Q: The target is a DUF4258 domain-containing protein from Micromonosporaceae: MPYRWLQIAFGVIATRGIEPHEVIQVLSSGHRRIVPAHTPEGIPLRSIWGRTATGRALIVVVRPVEGFDSVIIGARELSATQGEEFEAWENGR

The starting binder is a nanobody: QVQLQESGGGLVQAGGSLRLSCAASGSVVSKSMVTWYRQAPGKQREWVATMLSDGQTYYASSVEGRFTLSRDNAKNTVYLQMNSLKPEDTAVYYCNLFYKNRNYWGQGTQVTVSS

In silico complex, binder last:
Amino acid sequence: MPYRWLQIAFGVIATRGIEPHEVIQVLSSGHRRIVPAHTPEGIPLRSIWGRTATGRALIVVVRPVEGFDSVIIGARELSATQGEEFEAWENGR
Amino acid sequence: QVQLQESGGGLVQAGGSLRLSCAASGSVVSKSMVTWYRQAPGKQREWVATMLSDGQTYYASSVEGRFTLSRDNAKNTVYLQMNSLKPEDTAVYYCNLFYKNRNYWGQGTQVTVSS
């Protein structure tokens, strides 16, 4: 399923030094950790933890919509603590 | 192996228009994400616009309404129509094609907008 993008998501990732193709690499990765999240208003989100082709660890945040589609709303790098958590998760498989 | 060639840059007065082309070898544009970036001297590379493989387009706020992406799949080419150009649009413009998990870059084309 192709992902849709919020227009603002491109600006957000640009300010964080993240390229659109890196987001797609994480979303297409076969080794991803899906962490549920919510907006403050209670709207469900998914935080998708994964690696780009160069090994860069990112969190991509998507909002599920009706019909199995998801909308990319942003992305960022894992913090140092989150990076350690992600490595432990990867190695436990 | 995909090769990219940008063209269409040049010198133009403020308010003018240019059309950039990104021509790829092989029949890959319809299956690719194509992104334009720009870089002015001494600045970091800036995202300008992206066309997804399904044809959806997205633009930086600084160019939205002035720049338009299109493609010609038969010519394996993506176009960036740049209207209402401003001096702050002056930069080297780079085309990136993302296909089968690989990035391909052109060498860039210079756009200079004089006041």

How does it sit?

A: The structures are computed rather than measured, so every effect on binding is a prediction. Numbering is sequential along each chain.

The binder's Trp47, Thr50, Leu52 and Tyr58 cover a patch formed by target Trp5, Gln7 and Phe10. Its Met33, Phe98, Asn101 and Asn103 meet a helix bearing target Pro20, His21, Ile24 and Gln25. Framework residues Tyr37 and Arg45 engage target Glu19 through a hydrogen bond and a salt bridge, respectively.

Q: What happens with Tyr58 to Glu, in the binder's CDR2?

A: The predicted effect is negative. Tyrosine lies against target Trp5, Gln7 and Phe10 and hydrogen-bonds to the Trp5 backbone. The mutant has no reliable placement, perhaps because a charge suits this largely aromatic patch poorly.

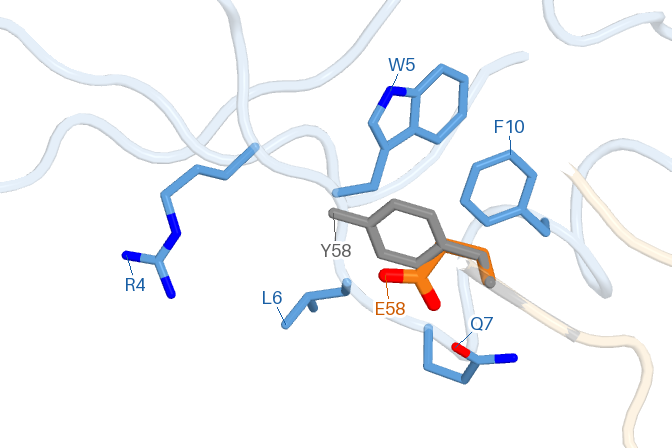
Tyr58 to Glu is overlaid on the earlier pose, with the old side chain gray, the new one orange and target residues, including Trp5, Gln7 and Phe10, blue. Throughout, dashed lines are the polar contacts of just the one model drawn; the text goes by what most predictions agree on, which may be fewer bonds.

Q: And Asn101 to Gly, in CDR3?

A: It ranks worse. Asparagine hydrogen-bonds to target Gln25. Glycine removes that side chain and may loosen the loop, though the mutant's pose is too uncertain to tell.

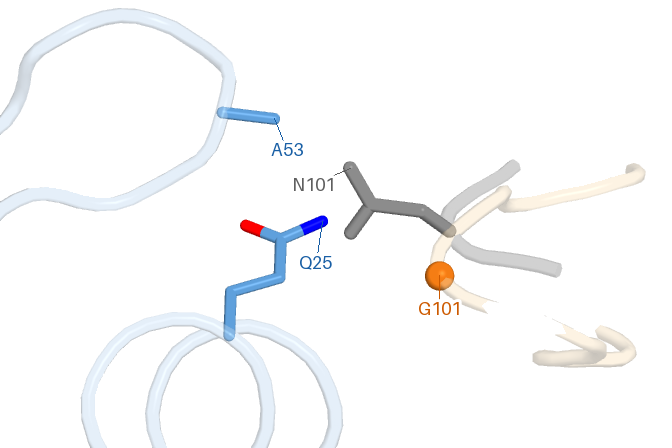
Asn101 to Gly is shown near target Gln25 and Ala53.

Q: What about Asn103 to Tyr, in the same loop?

A: The modelled interaction gets weaker. Asparagine touches and hydrogen-bonds to target His21. A large ring may crowd that spot, but no dependable pose emerges.

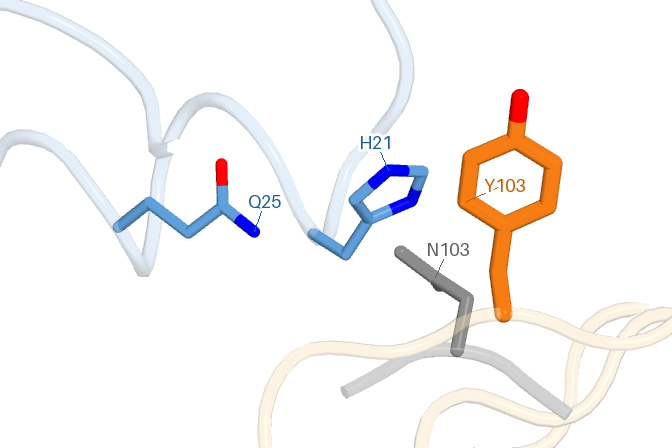
Asn103 to Tyr appears beside target His21 and Gln25.

Q: How does Thr50 to Tyr fare, in CDR2?

A: It brings a predicted loss. Threonine rests against target Phe10, where tyrosine may be too bulky. The new contacts are uncertain.

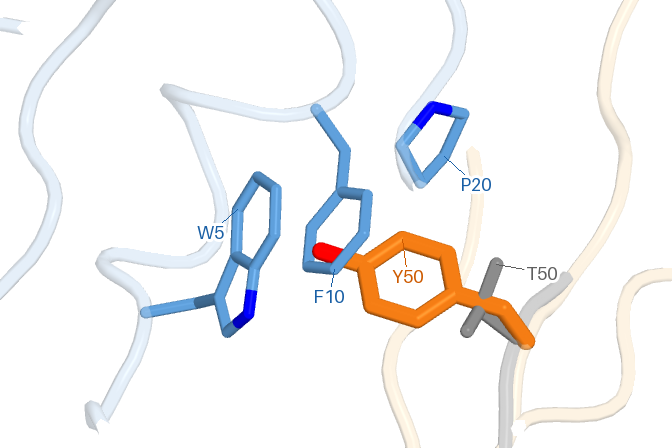
Thr50 to Tyr is overlaid on the earlier pose near target Trp5, Phe10 and Pro20.

Q: What does Tyr58 to Lys do?

A: The mutant ranks worse and cannot be placed reliably. A flexible, charged chain is probably a poor substitute for a flat ring against target Trp5 and Phe10.

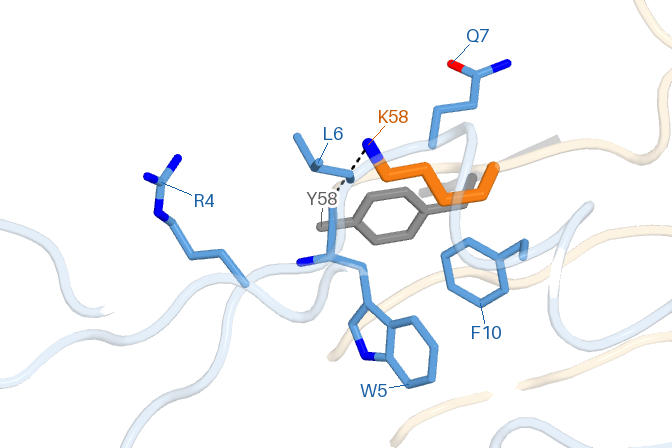
Tyr58 to Lys is drawn with target Trp5, Gln7 and Phe10.

Q: And Asn103 to His?

A: The effect is predicted to be negative. Histidine can form hydrogen bonds, but its ring may not reproduce asparagine's fit against target His21. The pose is unresolved.

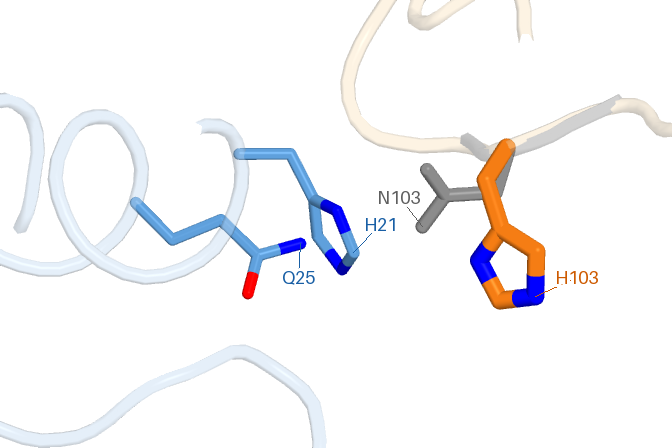
Asn103 to His is laid onto the earlier pose beside target His21 and Gln25.

Q: What comes of Tyr58 to Trp?

A: The modelled interface deteriorates, leaving no trustworthy pose. Aromatic character alone seems insufficient, and the double ring may be too large for tyrosine's place against target Trp5, Gln7 and Phe10.

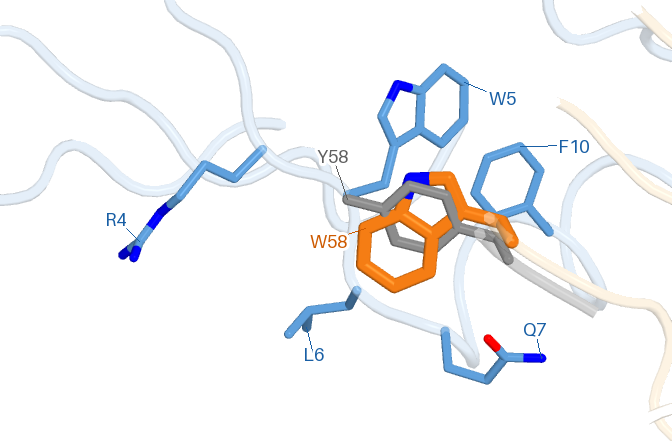
Tyr58 to Trp appears with target Trp5, Gln7 and Phe10.

Q: How about Asn103 to Pro?

A: The predicted gain is large, and this mutant becomes the running best. Proline gives up the hydrogen bond to target His21 but still rests against it, while the backbone of binder Asn101 gains a hydrogen bond to target Gln25. Proline's rigidity may hold CDR3 in a favorable shape, which tyrosine and histidine would not enforce.

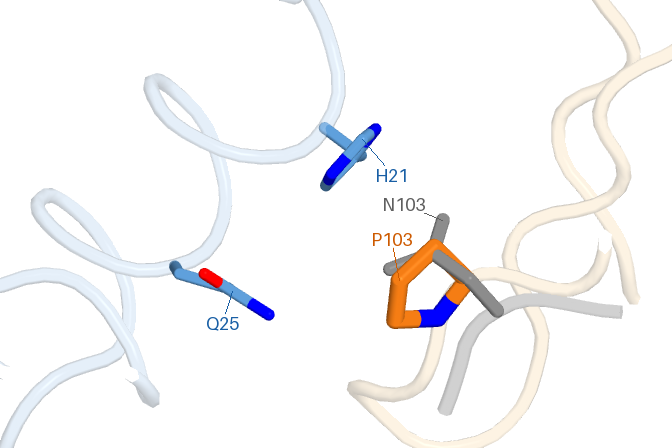
Asn103 to Pro is shown beside target His21 and Gln25.

Q: With Pro103 carried forward, what does Met33 to Val do in CDR1?

A: It ranks far worse. Methionine reaches target Pro20, His21 and Ile24, whereas valine only grazes Ile24 and is probably too short. A new contact between binder Trp47 and target Gly11 does not compensate.

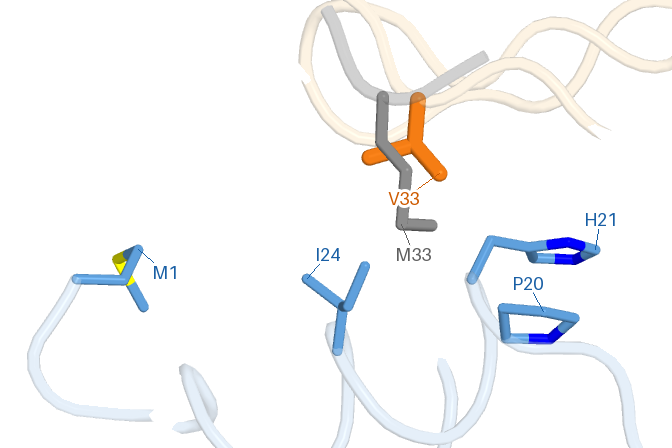
Met33 to Val is drawn with target Pro20, His21 and Ile24.

Q: And Phe98 to Asn, in CDR3?

A: The modelled interaction weakens. Phenylalanine covers target His21, Ile24 and Gln25, while asparagine keeps only His21. Binder Asn101 now leans on Gln25, apparently without making up the difference.

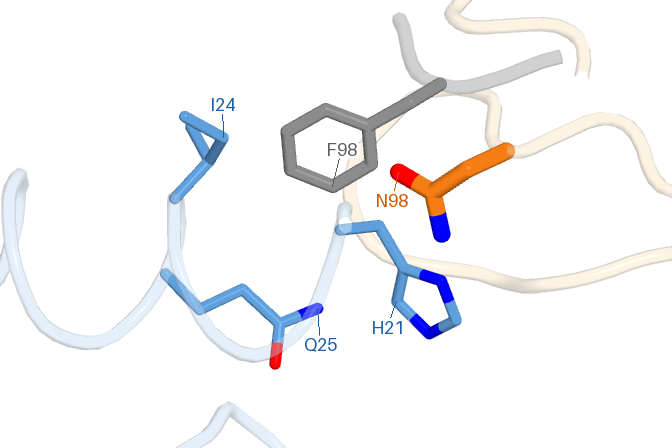
Phe98 to Asn appears near target His21, Ile24 and Gln25.

Q: What happens with Tyr58 to Leu?

A: There is a large predicted loss. In the running best, tyrosine still lies against target Trp5, Gln7 and Phe10, but the mutant has no clear placement. Being hydrophobic is apparently not enough here.

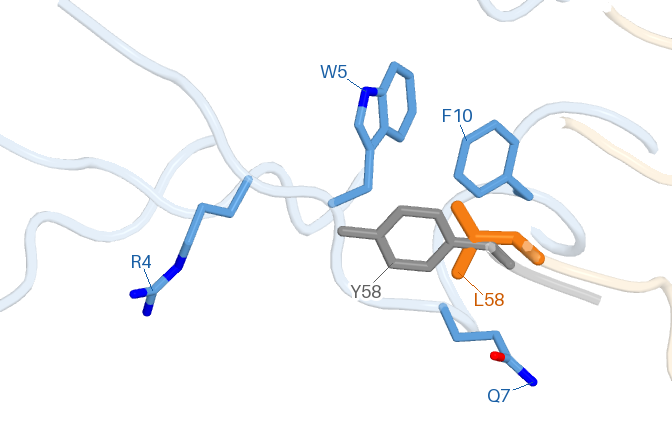
Tyr58 to Leu is shown with target Trp5, Gln7 and Phe10.

Q: And Tyr58 to Phe?

A: The modelled interface improves, so Phe58 joins Pro103 in the running best. The ring keeps its contacts with target Trp5, Gln7 and Phe10. Tyrosine's hydrogen bond to Trp5 is already absent in the Pro103 design, so removing the hydroxyl may cost little and ease burial.

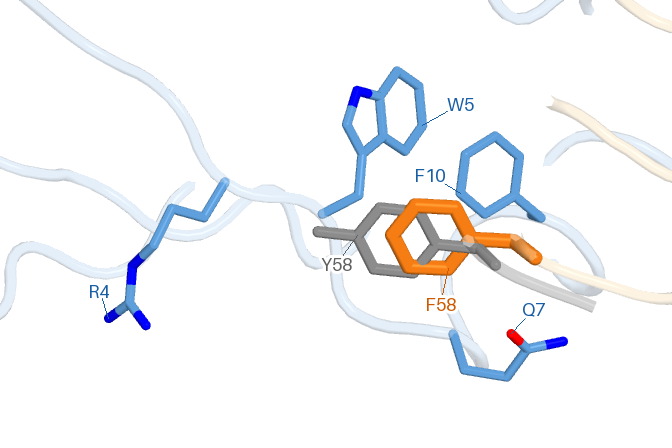
Tyr58 to Phe is drawn beside target Trp5, Gln7 and Phe10.

Q: What about Phe58 to Ser?

A: The predicted effect is strongly negative, and the pose becomes uncertain. Small, polar serine probably cannot replace the ring's packing against target Trp5, Gln7 and Phe10.

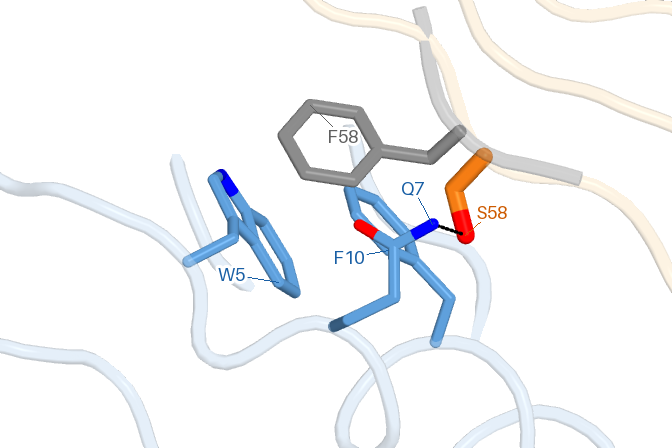
Phe58 to Ser appears near target Trp5, Gln7 and Phe10.

Q: How does Phe98 to Ser fare?

A: It ranks better, and Ser98 enters the running best. Serine only brushes target His21, giving up the ring's packing on His21, Ile24 and Gln25. Elsewhere, binder Trp47 gains contact with target Gly11, and binder Glu64 hydrogen-bonds to target Gln7. Binder Met33 and Tyr37 stop packing against target His21 and Glu19, respectively. A very small side chain may let the binder settle differently, in a way asparagine does not.

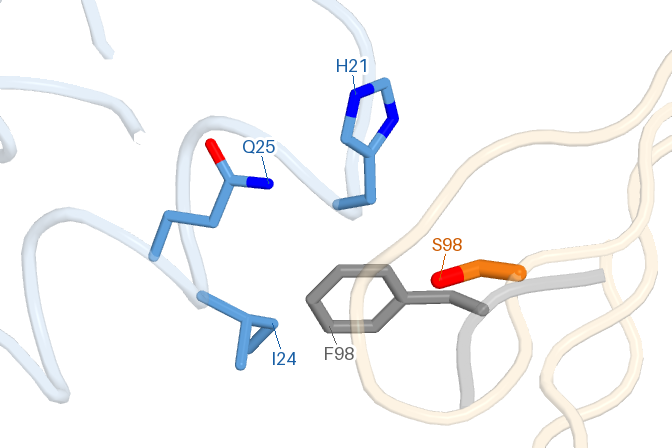
Phe98 to Ser is shown with target His21, Ile24 and Gln25.

Q: What does Asn101 to Ser do?

A: The modelled interaction gets weaker. The backbone hydrogen bond to target Gln25 survives, but asparagine by now also touches target Ile24. Serine loses that contact, which plausibly explains the drop.

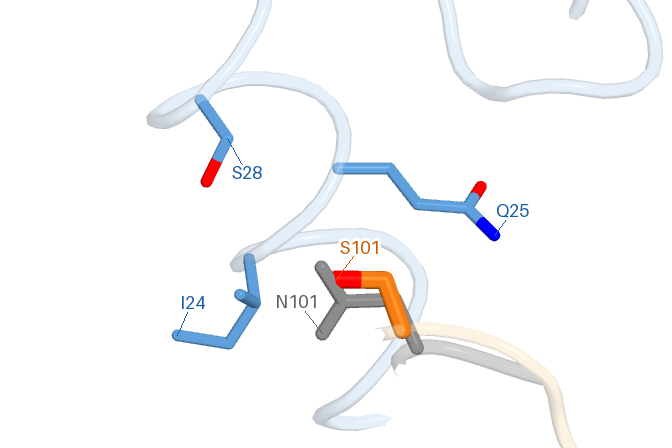
Asn101 to Ser is drawn near target Ile24, Gln25 and Ser28.

Q: And Tyr59 to Asn, in CDR2?

A: This substitution gives a predicted loss. Either residue hydrogen-bonds to target Gln7 through its backbone, but the mutant loses the bond between binder Glu64 and Gln7. Tyrosine may help organize that part of the binder.

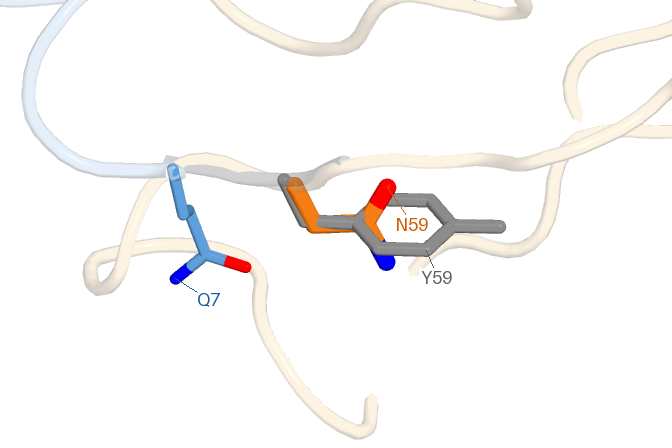
Tyr59 to Asn appears beside target Gln7.

Q: What comes of Ser98 to Val?

A: It ranks worse, even though valine packs against target His21, which serine scarcely reaches. The contacts alone do not explain this.

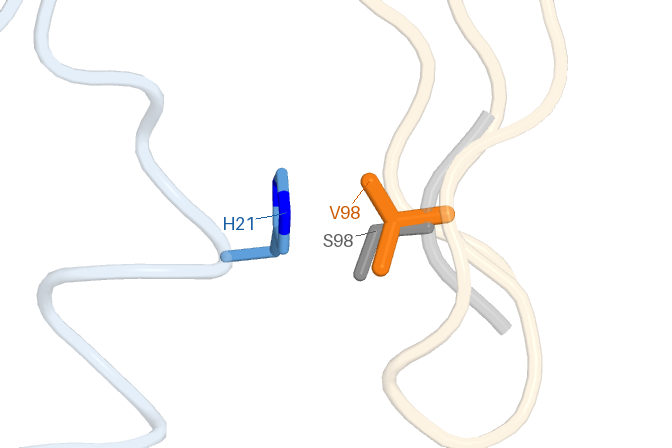
Ser98 to Val is shown next to target His21.

Q: How about Thr50 to Ile?

A: The modelled interface deteriorates sharply, with no reliable pose. Threonine's place against target Phe10 may be too tight for isoleucine, as it may be for tyrosine.

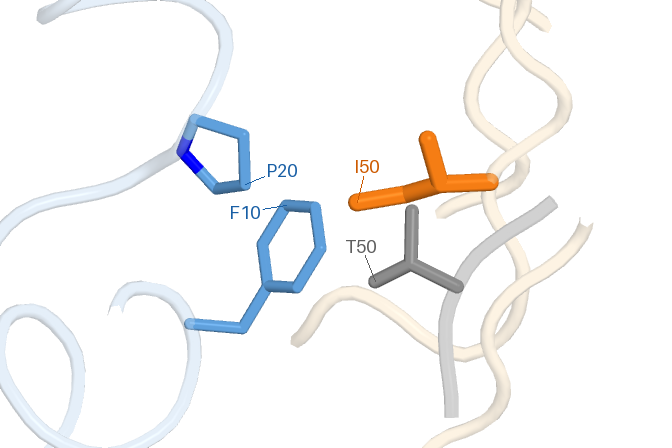
Thr50 to Ile is drawn with target Phe10 and Pro20.

Q: Which design is best overall?

A: It combines Asn103 to Pro, Tyr58 to Phe and Phe98 to Ser. It ranks far better than the start, and its interface is predicted with confidence.

Its sequence is: QVQLQESGGGLVQAGGSLRLSCAASGSVVSKSMVTWYRQAPGKQREWVATMLSDGQTFYASSVEGRFTLSRDNAKNTVYLQMNSLKPEDTAVYYCNLSYKNRPYWGQGTQVTVSS

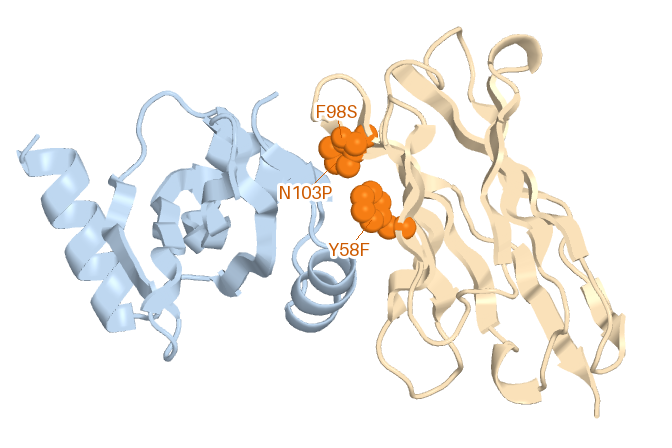
The whole final complex shows the target in pale blue and the binder in pale orange, with side chains that differ from the start as orange spheres.

Q: What does this target want from a binder?

A: Against target Trp5, Gln7 and Phe10, the predictions favor a single aromatic ring at binder position 58, preferably phenylalanine, with compact Thr50 nearby. Binder Trp47 and Leu52 complete the packing, while Glu64 and the Tyr59 backbone hydrogen-bond to target Gln7.

Along the target helix from Pro20 to Gln25, they favor a binder with long Met33, small Ser98, Asn101 and rigid Pro103. Binder Arg45 and Trp105 meet target Glu19, and binder Gln44 bonds to the backbone of target Thr15, though no substitution tests these.

The predictions argue against charged, small, aliphatic or oversized side chains at binder position 58, added bulk at 50, aromatic rings at 103, and shorter side chains at 33, 59 and 101.